The target is a bacterial Nudix hydrolase domain-containing protein.

Target sequence: MKDIFVDIVDDKDEVIYAIALPQVIENGLLKQIRMVKLFIKNYDKELLLCRNALAKKGDDLFDVPLTAIVHVGETYEEALHRTVLEVFGIDITELPYHALGKLSAEDGLDCFTEVFELTFNELPDFSQTKFNDFFWEKPLDIITQLAKTGEGEKALSVCLKHFYFDCVNSISC

Starting minibinder sequence: MPRPEEALERLERNPEAAKLIEAAREAEEEGDPRTAHILRVMIFEMVRQEAKEVFEELVESLK

This is the structural model for those sequences.
Amino acid sequence: MKDIFVDIVDDKDEVIYAIALPQVIENGLLKQIRMVKLFIKNYDKELLLCRNALAKKGDDLFDVPLTAIVHVGETYEEALHRTVLEVFGIDITELPYHALGKLSAEDGLDCFTEVFELTFNELPDFSQTKFNDFFWEKPLDIITQLAKTGEGEKALSVCLKHFYFDCVNSISC
Amino acid sequence: MPRPEEALERLERNPEAAKLIEAAREAEEEGDPRTAHILRVMIFEMVRQEAKEVFEELVESLK
């Protein structure tokens, strides 16, 4: 197997050095890698919520369509393009997407993560993923459901609240 | 494209990959689902890389 290499970053998201992916665990560096996440939104402004076939309990049952590791020498956007093509067979550069923002441990994530949104009115090909069921849902309905059930992947709720929660609709913005 | 099952079998025989698979199981059992999730993302990326290598080997053998 050809090794996958990742950049290790400092607390300002600046690259220090690179190591092979398995060595991230051995060196205790999970908080110093970079990740991307992708929401998919349809024209009715519903988000695609994906059900993990491997989940046996409530933890990690629902997730975003795509989460990936940024490889050595890639930007966050390049990692997104590579992974969307590998997983879905889609050239995202020809589709309407944008970055929502970058989150960190200060925001409640484990490592620096750039979050993107793709507008796509069809269900992508999930045959190479862990997901077996899919739901288009309004963001506030997802947030409410996950708050009630606790069934979301832990970063999912953080991302939803950060990018899709309307402070005007909360009791005390 | 080869099935993920063939790639996973080859990956499980790789000592470094086997360490990640066991680490993910341990994180789940210790109640650390965030670490387990990141490790599973890593494992799926390695599975996809191994599947590409299996396919490339097949194509090369048919030349």

All the structures and binding effects described here are computed predictions, not measurements.

## Mutant 1: L20K, I38V, Q49K

In the starting binder, our first parent, Leu20 rests against the target's Pro22 and Ile25, Ile38 against its Met35 and Asp110, and Gln49 against its Ile4. If these swaps are applied, predicted binding drops sharply. The model cannot place the mutant reliably. Putting a charge beside a greasy patch and trimming Ile38 could both cost packing.

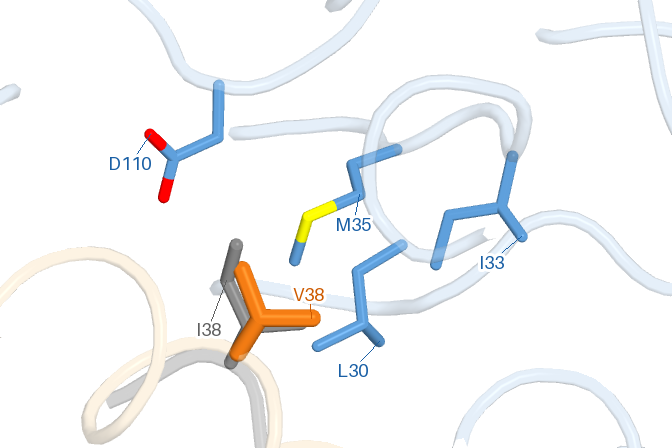
I38V near target Leu30, Ile33, Met35 and Asp110, with the old side chain gray, the new one orange and target residues blue. The close-ups each come from a single predicted structure, whose polar contacts are dashed; a bond that most other predictions lack is treated as absent in the text.

## Mutant 2: R34E, M42L, E53L

Binder Arg34 forms a salt bridge with target Asp110, Met42 nestles among the target's Leu21, Val24, Leu30 and Ile69, and Glu53 hydrogen-bonds to the backbone of its Met1 and Lys2. The model says these swaps weaken the interface. Glu34 now faces a like charge, Leu42 reaches only Leu21 and Ile69, and Leu53 just grazes Met1. Repulsion and a poorly filled pocket are plausible causes.

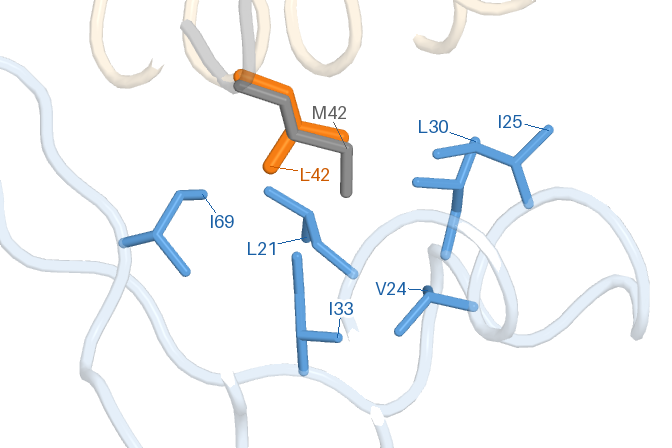
M42L among target Leu21, Val24, Leu30 and Ile69.

## Mutant 3: L39F, R40A, E53D

Binder Leu39 touches target Ile25, Arg40 pairs with target Asp60, and Glu53 holds the start of the target chain. If the binder takes on these swaps, its engagement will likely be badly impaired. Phe39 adds contact with target Leu30, but Ala40 loses the salt bridge and the shorter Asp53 keeps only the hydrogen bond to target Lys2. The lost polar contacts may outweigh the extra packing.

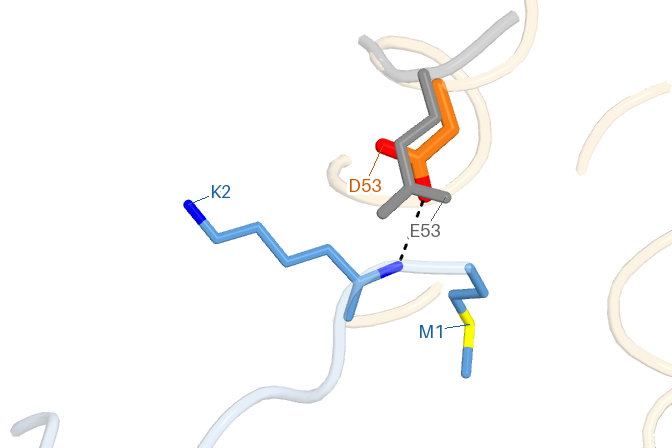
E53D beside target Met1 and Lys2.

## Mutant 4: T35G, F44P, E53D

Binder Thr35 brushes target Leu30, Phe44 lies against target Leu54 and Lys130, and Glu53 bonds to target Met1 and Lys2. With these swaps, predicted binding falls steeply, and no dependable binding mode emerges. Glycine and proline both destabilize helices, so they may disrupt the binder's third helix, which supplies most of the interface.

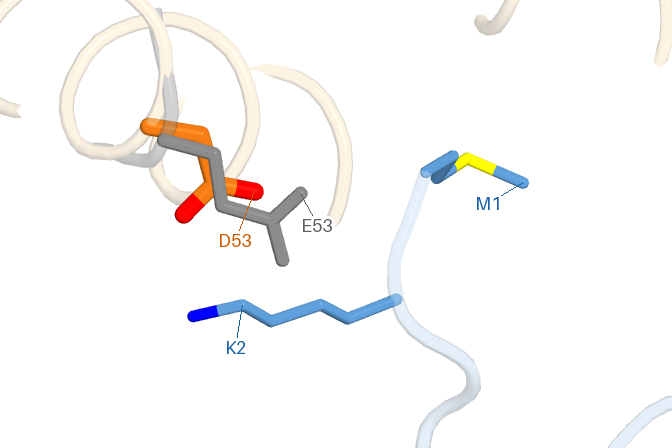
E53D with target Met1 and Lys2.

## Mutant 5: E16W, E45F, K52L

Binder Glu16 touches target Pro22, Glu45 hydrogen-bonds to target His71 and the Ile69 backbone, and Lys52 pairs with target Glu86. The model says this combination greatly weakens the interface. It leaves the binder's position uncertain. The large rings may not fit, and leucine cannot replace a salt bridge.

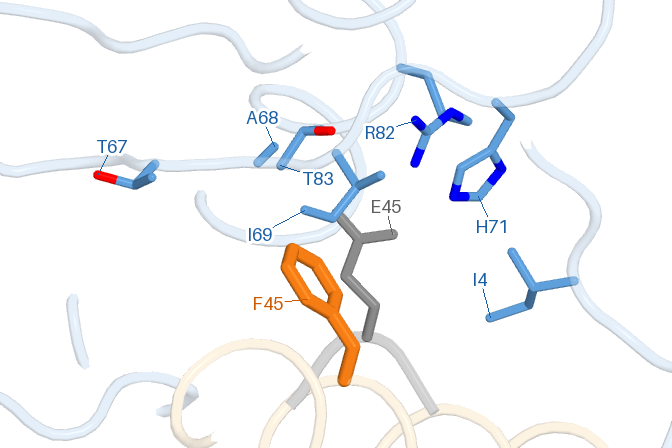
E45F laid onto the parent's pose, near target Ile69, His71 and Arg82.

## Mutant 6: R40K, R48I, A51Q

Binder Arg40 pairs with target Asp60, Arg48 pairs with target Glu86 and touches Val87, and Ala51 has no steady partner. With these swaps, engagement will likely be enhanced. Lys40 switches to target Asp59, Ile48 leans against Glu86, and Gln51 reaches far enough to hydrogen-bond with target Gln128. That added bond may help, though no swap is tested alone. This mutant becomes the parent.

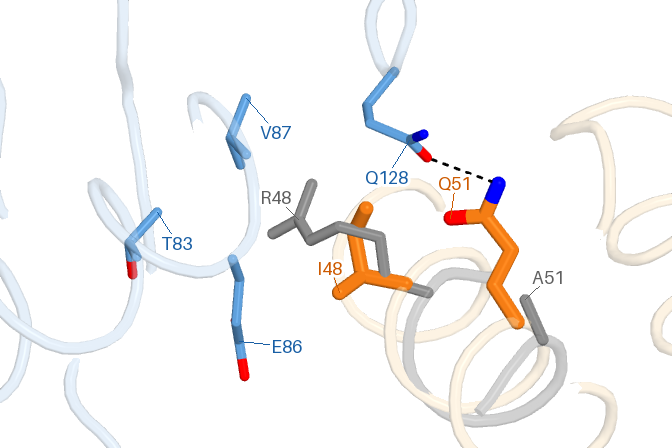
R48I and A51Q near target Glu86, Val87 and Gln128.

## Mutant 7: E16A, L20M, E45I

Binder Glu16 and Leu20 both touch target Pro22, while Glu45 bonds to target Ile69 and His71 and now pairs with Arg82. If these swaps are applied, predicted binding goes down sharply, with no trustworthy placement. As in mutant 5, a bulky nonpolar residue at binder position 45 may suit this partly polar spot poorly, but the other swaps could also be responsible.

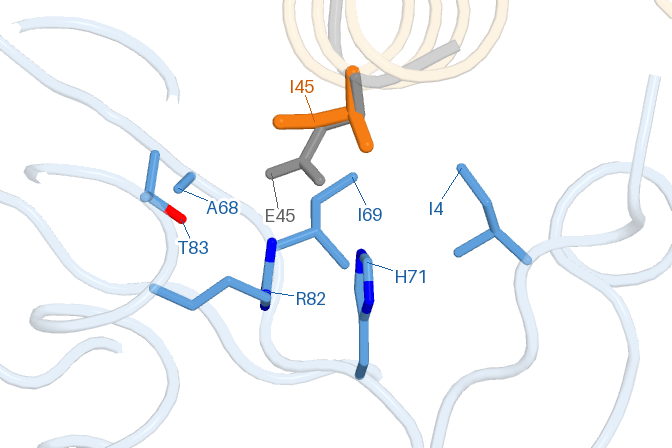
E45I near target Ile69, His71 and Arg82.

## Mutant 8: P4Y, A24E, T35S

Binder Pro4 touches target Gln128, Thr35 touches target Leu30, and Ala24 has no steady contact. The model says these swaps strengthen the interface. Tyr4 lies against the target's Thr129 and Lys130 and hydrogen-bonds to its Leu54 backbone. Glu24 finds no partner and Ser35 makes only light contact, so tyrosine's longer reach is the likeliest explanation. All three carry forward into the new parent.

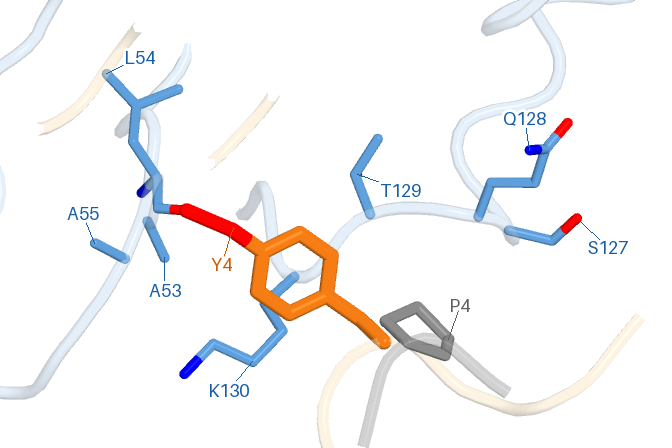
P4Y near target Leu54, Gln128, Thr129 and Lys130.

## Mutant 9: E5S, E16V, F44Y

Binder Glu5 touches target Lys130, Glu16 touches target Pro22 near the like-charged Glu26, and Phe44 sits among target Leu54, Val87, Thr129 and Phe131. If the binder takes on these swaps, engagement will likely be impaired. Val16 keeps its contact, but Ser5 loses its own, Tyr44 touches only Thr129 and Lys130, and binder Tyr4 loses its hydrogen bond. The packing around these target loops may have loosened.

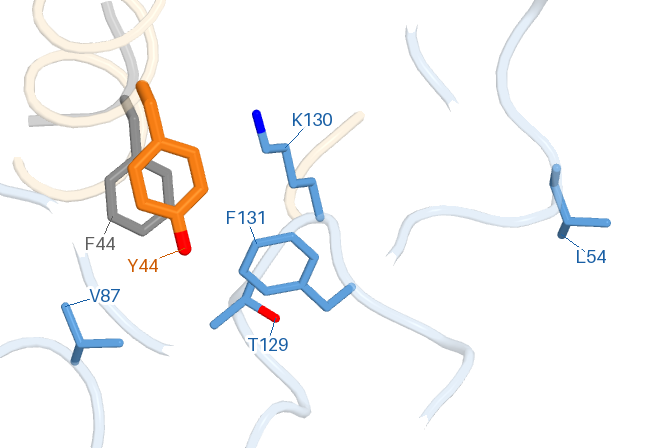
F44Y among target Leu54, Val87, Thr129, Lys130 and Phe131.

## Mutant 10: H37Y, E45A

Binder His37 touches target Glu153, while Glu45 meets target Ala68 and hydrogen-bonds to Ile69 and His71. If both swaps are applied, predicted binding goes up. Tyr37 keeps the Glu153 contact and hydrogen-bonds to the target's Lys37, Asp63 and Thr67, whereas Ala45 only skims the surface. The hydroxyl's polar network probably helps, and Glu45's bonds prove dispensable here. This mutant is the new parent.

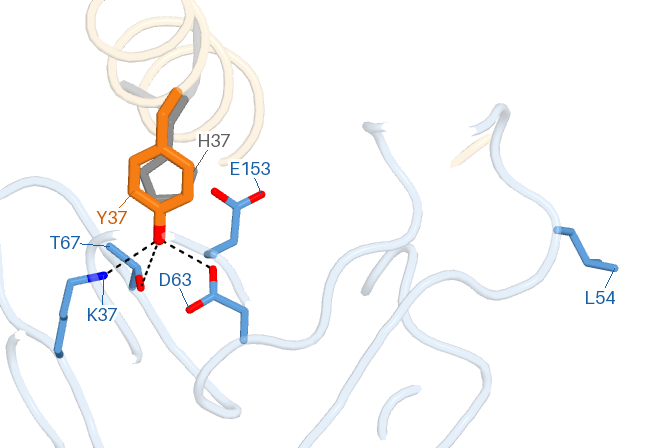
H37Y near target Lys37, Asp63, Thr67 and Glu153.

## Mutant 11: P33Y, V41I

Binder Pro33 has no steady contact in this parent, and Val41 sits against target Met35, Thr67, Ala68 and Ile69. The model says these swaps leave the interface about as strong. Tyr33 finds no partner, and Ile41 keeps its neighbors except Ile69. The site seems to tolerate an extra carbon without rewarding it, and the parent stays.

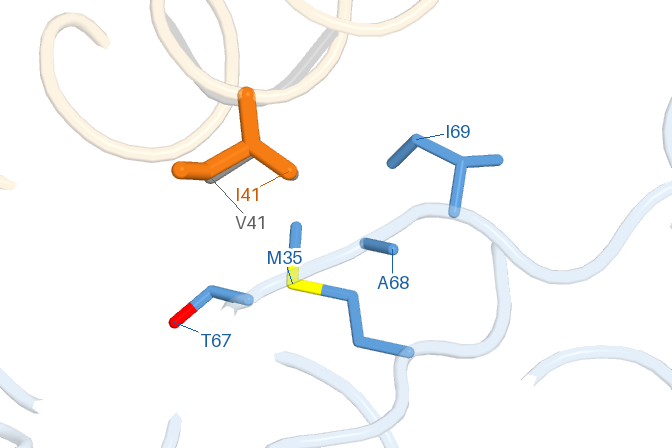
V41I against target Met35, Thr67, Ala68 and Ile69.

## Mutant 12: L39S, M42L, E50L

Binder Leu39 covers target Ile25 and Leu30, Met42 fills the pocket of target Leu21, Val24, Leu30, Ile33 and Ile69, and Glu50 grazes target Met1. With these swaps, engagement will likely be severely impaired. The model finds no convincing way to seat the binder. A small polar serine and a shorter-reaching leucine probably leave too much of this greasy patch uncovered.

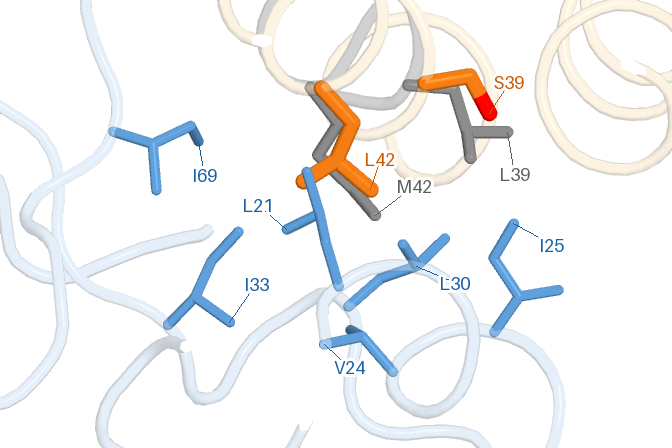
M42L and L39S laid onto the parent's pose, near target Leu21, Ile25, Leu30 and Ile69.

## Mutant 13: V41I, F44D, E50L

Binder Val41 rests on target Met35 and Thr67 through Ile69, Phe44 touches target Val87 and Thr129, and Glu50 grazes target Met1. If these swaps are applied, predicted binding stays roughly flat. Ile41 keeps the same neighbors, Leu50 settles against Met1, and Asp44 forms a salt bridge with target Lys130. That charge pair may offset the lost ring. The parent is unchanged.

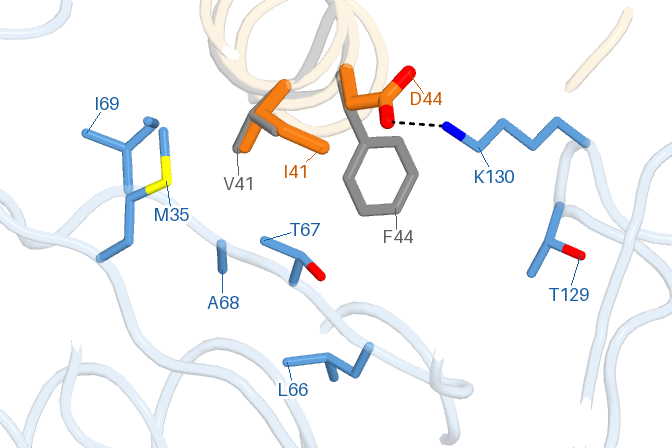
V41I and F44D near target Met35, Thr67, Ile69, Thr129 and Lys130.

## Mutant 14: K52R, E53L

Binder Lys52 pairs with target Glu86, and Glu53 bonds to the backbone of target Met1 and Lys2. The model says these swaps leave the interface essentially intact. Arg52 keeps the salt bridge, and Leu53 gives up the hydrogen bonds but still touches Met1. Those bonds appear optional, which points to the other swaps in mutant 2. Neither swap is kept.

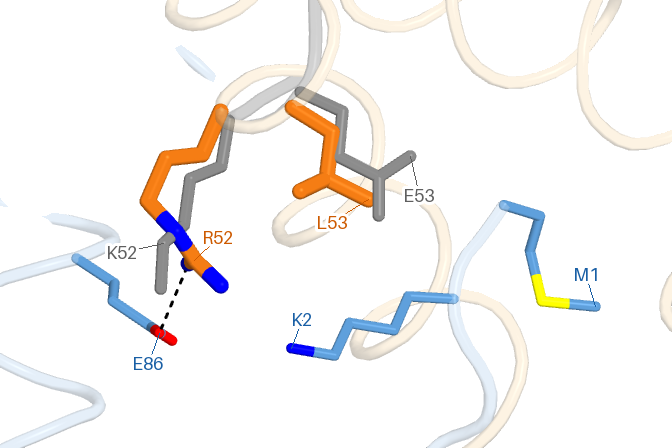
E53L and K52R near target Met1, Lys2 and Glu86.

## Mutant 15: S35W, I38W, V41I

Binder Ser35 brushes target Leu30, Ile38 fits among target Leu30, Met35, Asp110 and Cys111, and Val41 lies against the Thr67 to Ile69 strand. If the binder takes on these swaps, engagement will likely suffer greatly. No reliable complex emerges. Since V41I was tolerated earlier, crowding by one or both tryptophans is the probable cause.

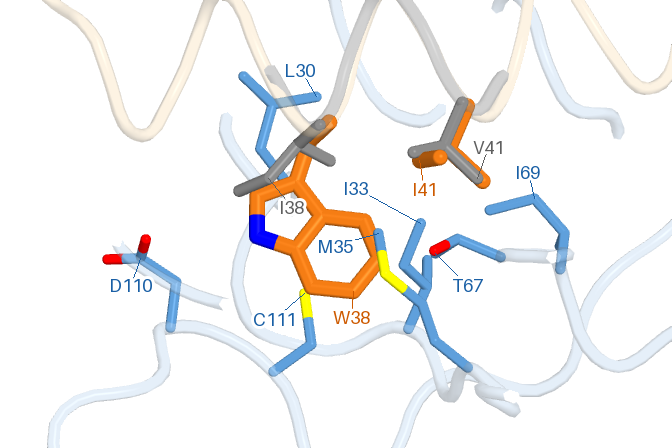
I38W and V41I laid onto the parent's pose, near target Leu30, Met35, Ile69 and Asp110.

## Mutant 16: R3I, M42L

Binder Arg3 only skims target Ser127, while Met42 reaches deep into the target's hydrophobic pocket. With these swaps, predicted binding goes down. Ile3 has no steady partner, and Leu42 keeps target Leu21 and Ile69 but loses Val24, Leu30 and Ile33. Every mutant carrying M42L has fared worse, suggesting that methionine's long, flexible chain fills this pocket better.

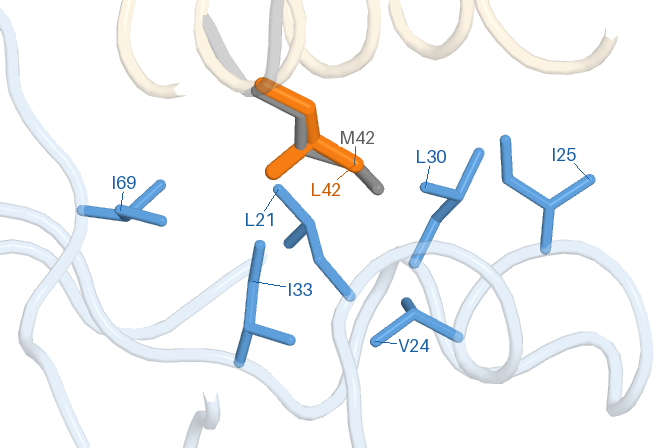
M42L among target Leu21, Val24, Leu30, Ile33 and Ile69.

## Mutant 17: Y4N, I38V, Q49K

Binder Tyr4 lies against target Thr129 and Lys130, Ile38 touches target Leu30, Met35, Asp110 and Cys111, and Gln49 meets target Met1. The model says these swaps weaken the interface. Asn4 bonds to the target's Ser127 backbone and Lys49 adds contacts with its Lys2 and Ile4. However, Val38 loses Met35 and Cys111, and binder Gln51 lets go of target Gln128. Lost packing may contribute, echoing mutant 1.

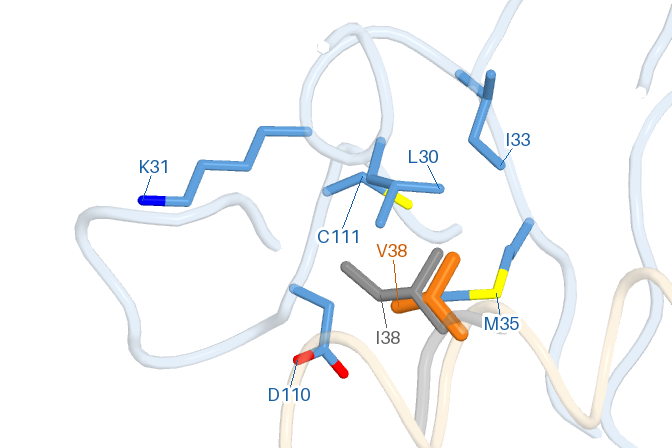
I38V near target Leu30, Met35, Asp110 and Cys111.

## Mutant 18: K19A, M46H, E53D

Binder Lys19 pairs with target Glu26, while Met46 and Glu53 both touch target Met1. With these swaps, engagement will likely be badly impaired. The binder adopts a different pose, with His46 against target Ala53 and Leu54, and neither Ala19 nor Asp53 finds a steady partner. Losing several anchors together may let it slip.

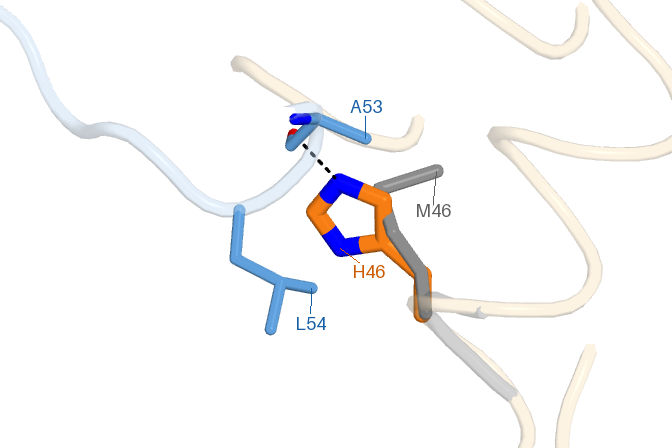
M46H near target Ala53 and Leu54, with the old binder laid onto the new pose.

## What the target wants

The best design is mutant 10, carrying P4Y, A24E, T35S, H37Y, R40K, E45A, R48I and A51Q. It is predicted to bind far better than the start, with a confidently modelled interface.

Final sequence: MPRYEEALERLERNPEAAKLIEAEREAEEEGDPRSAYILKVMIFAMVIQEQKEVFEELVESLK

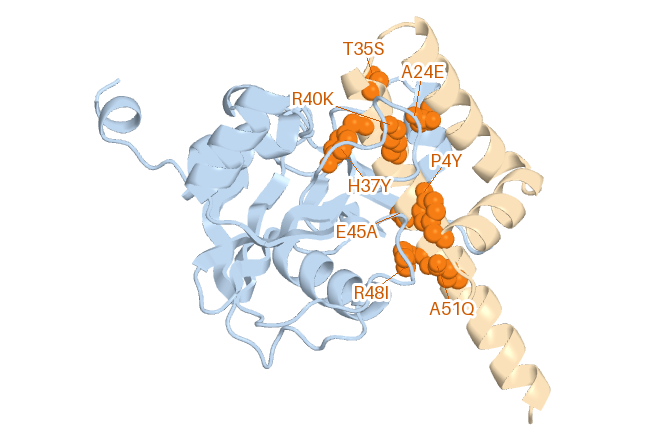
The final complex, with the target pale blue, the binder pale orange and side chains that differ from the start as orange spheres.

The predictions favor a closely fitted hydrophobic center on the binder: Leu20 and Leu39 over target Ile25, Ile38 against target Met35, valine or isoleucine at 41, and methionine at 42 in the pocket between target Leu21, Leu30 and Ile69.

Around that center, they favor binder Tyr37 bonding to target Lys37, Asp63 and Thr67, Tyr4 against the target's Thr129 loop, and Gln51 reaching target Gln128. Positive side chains at binder positions 19, 34, 40 and 52 complement target Glu26, Asp110, Asp59 and Glu86. Alanine suffices at binder position 45, while 44 accepts phenylalanine or aspartate, and 53 glutamate or leucine.

The predictions disfavor mutants that shorten binder Ile38, Leu39 or Met42, put bulk at 35, 38 or 45, place an acid at 34, carry Asp53, or introduce glycine and proline within the third helix. Because the swaps came in groups, each preference is an inference.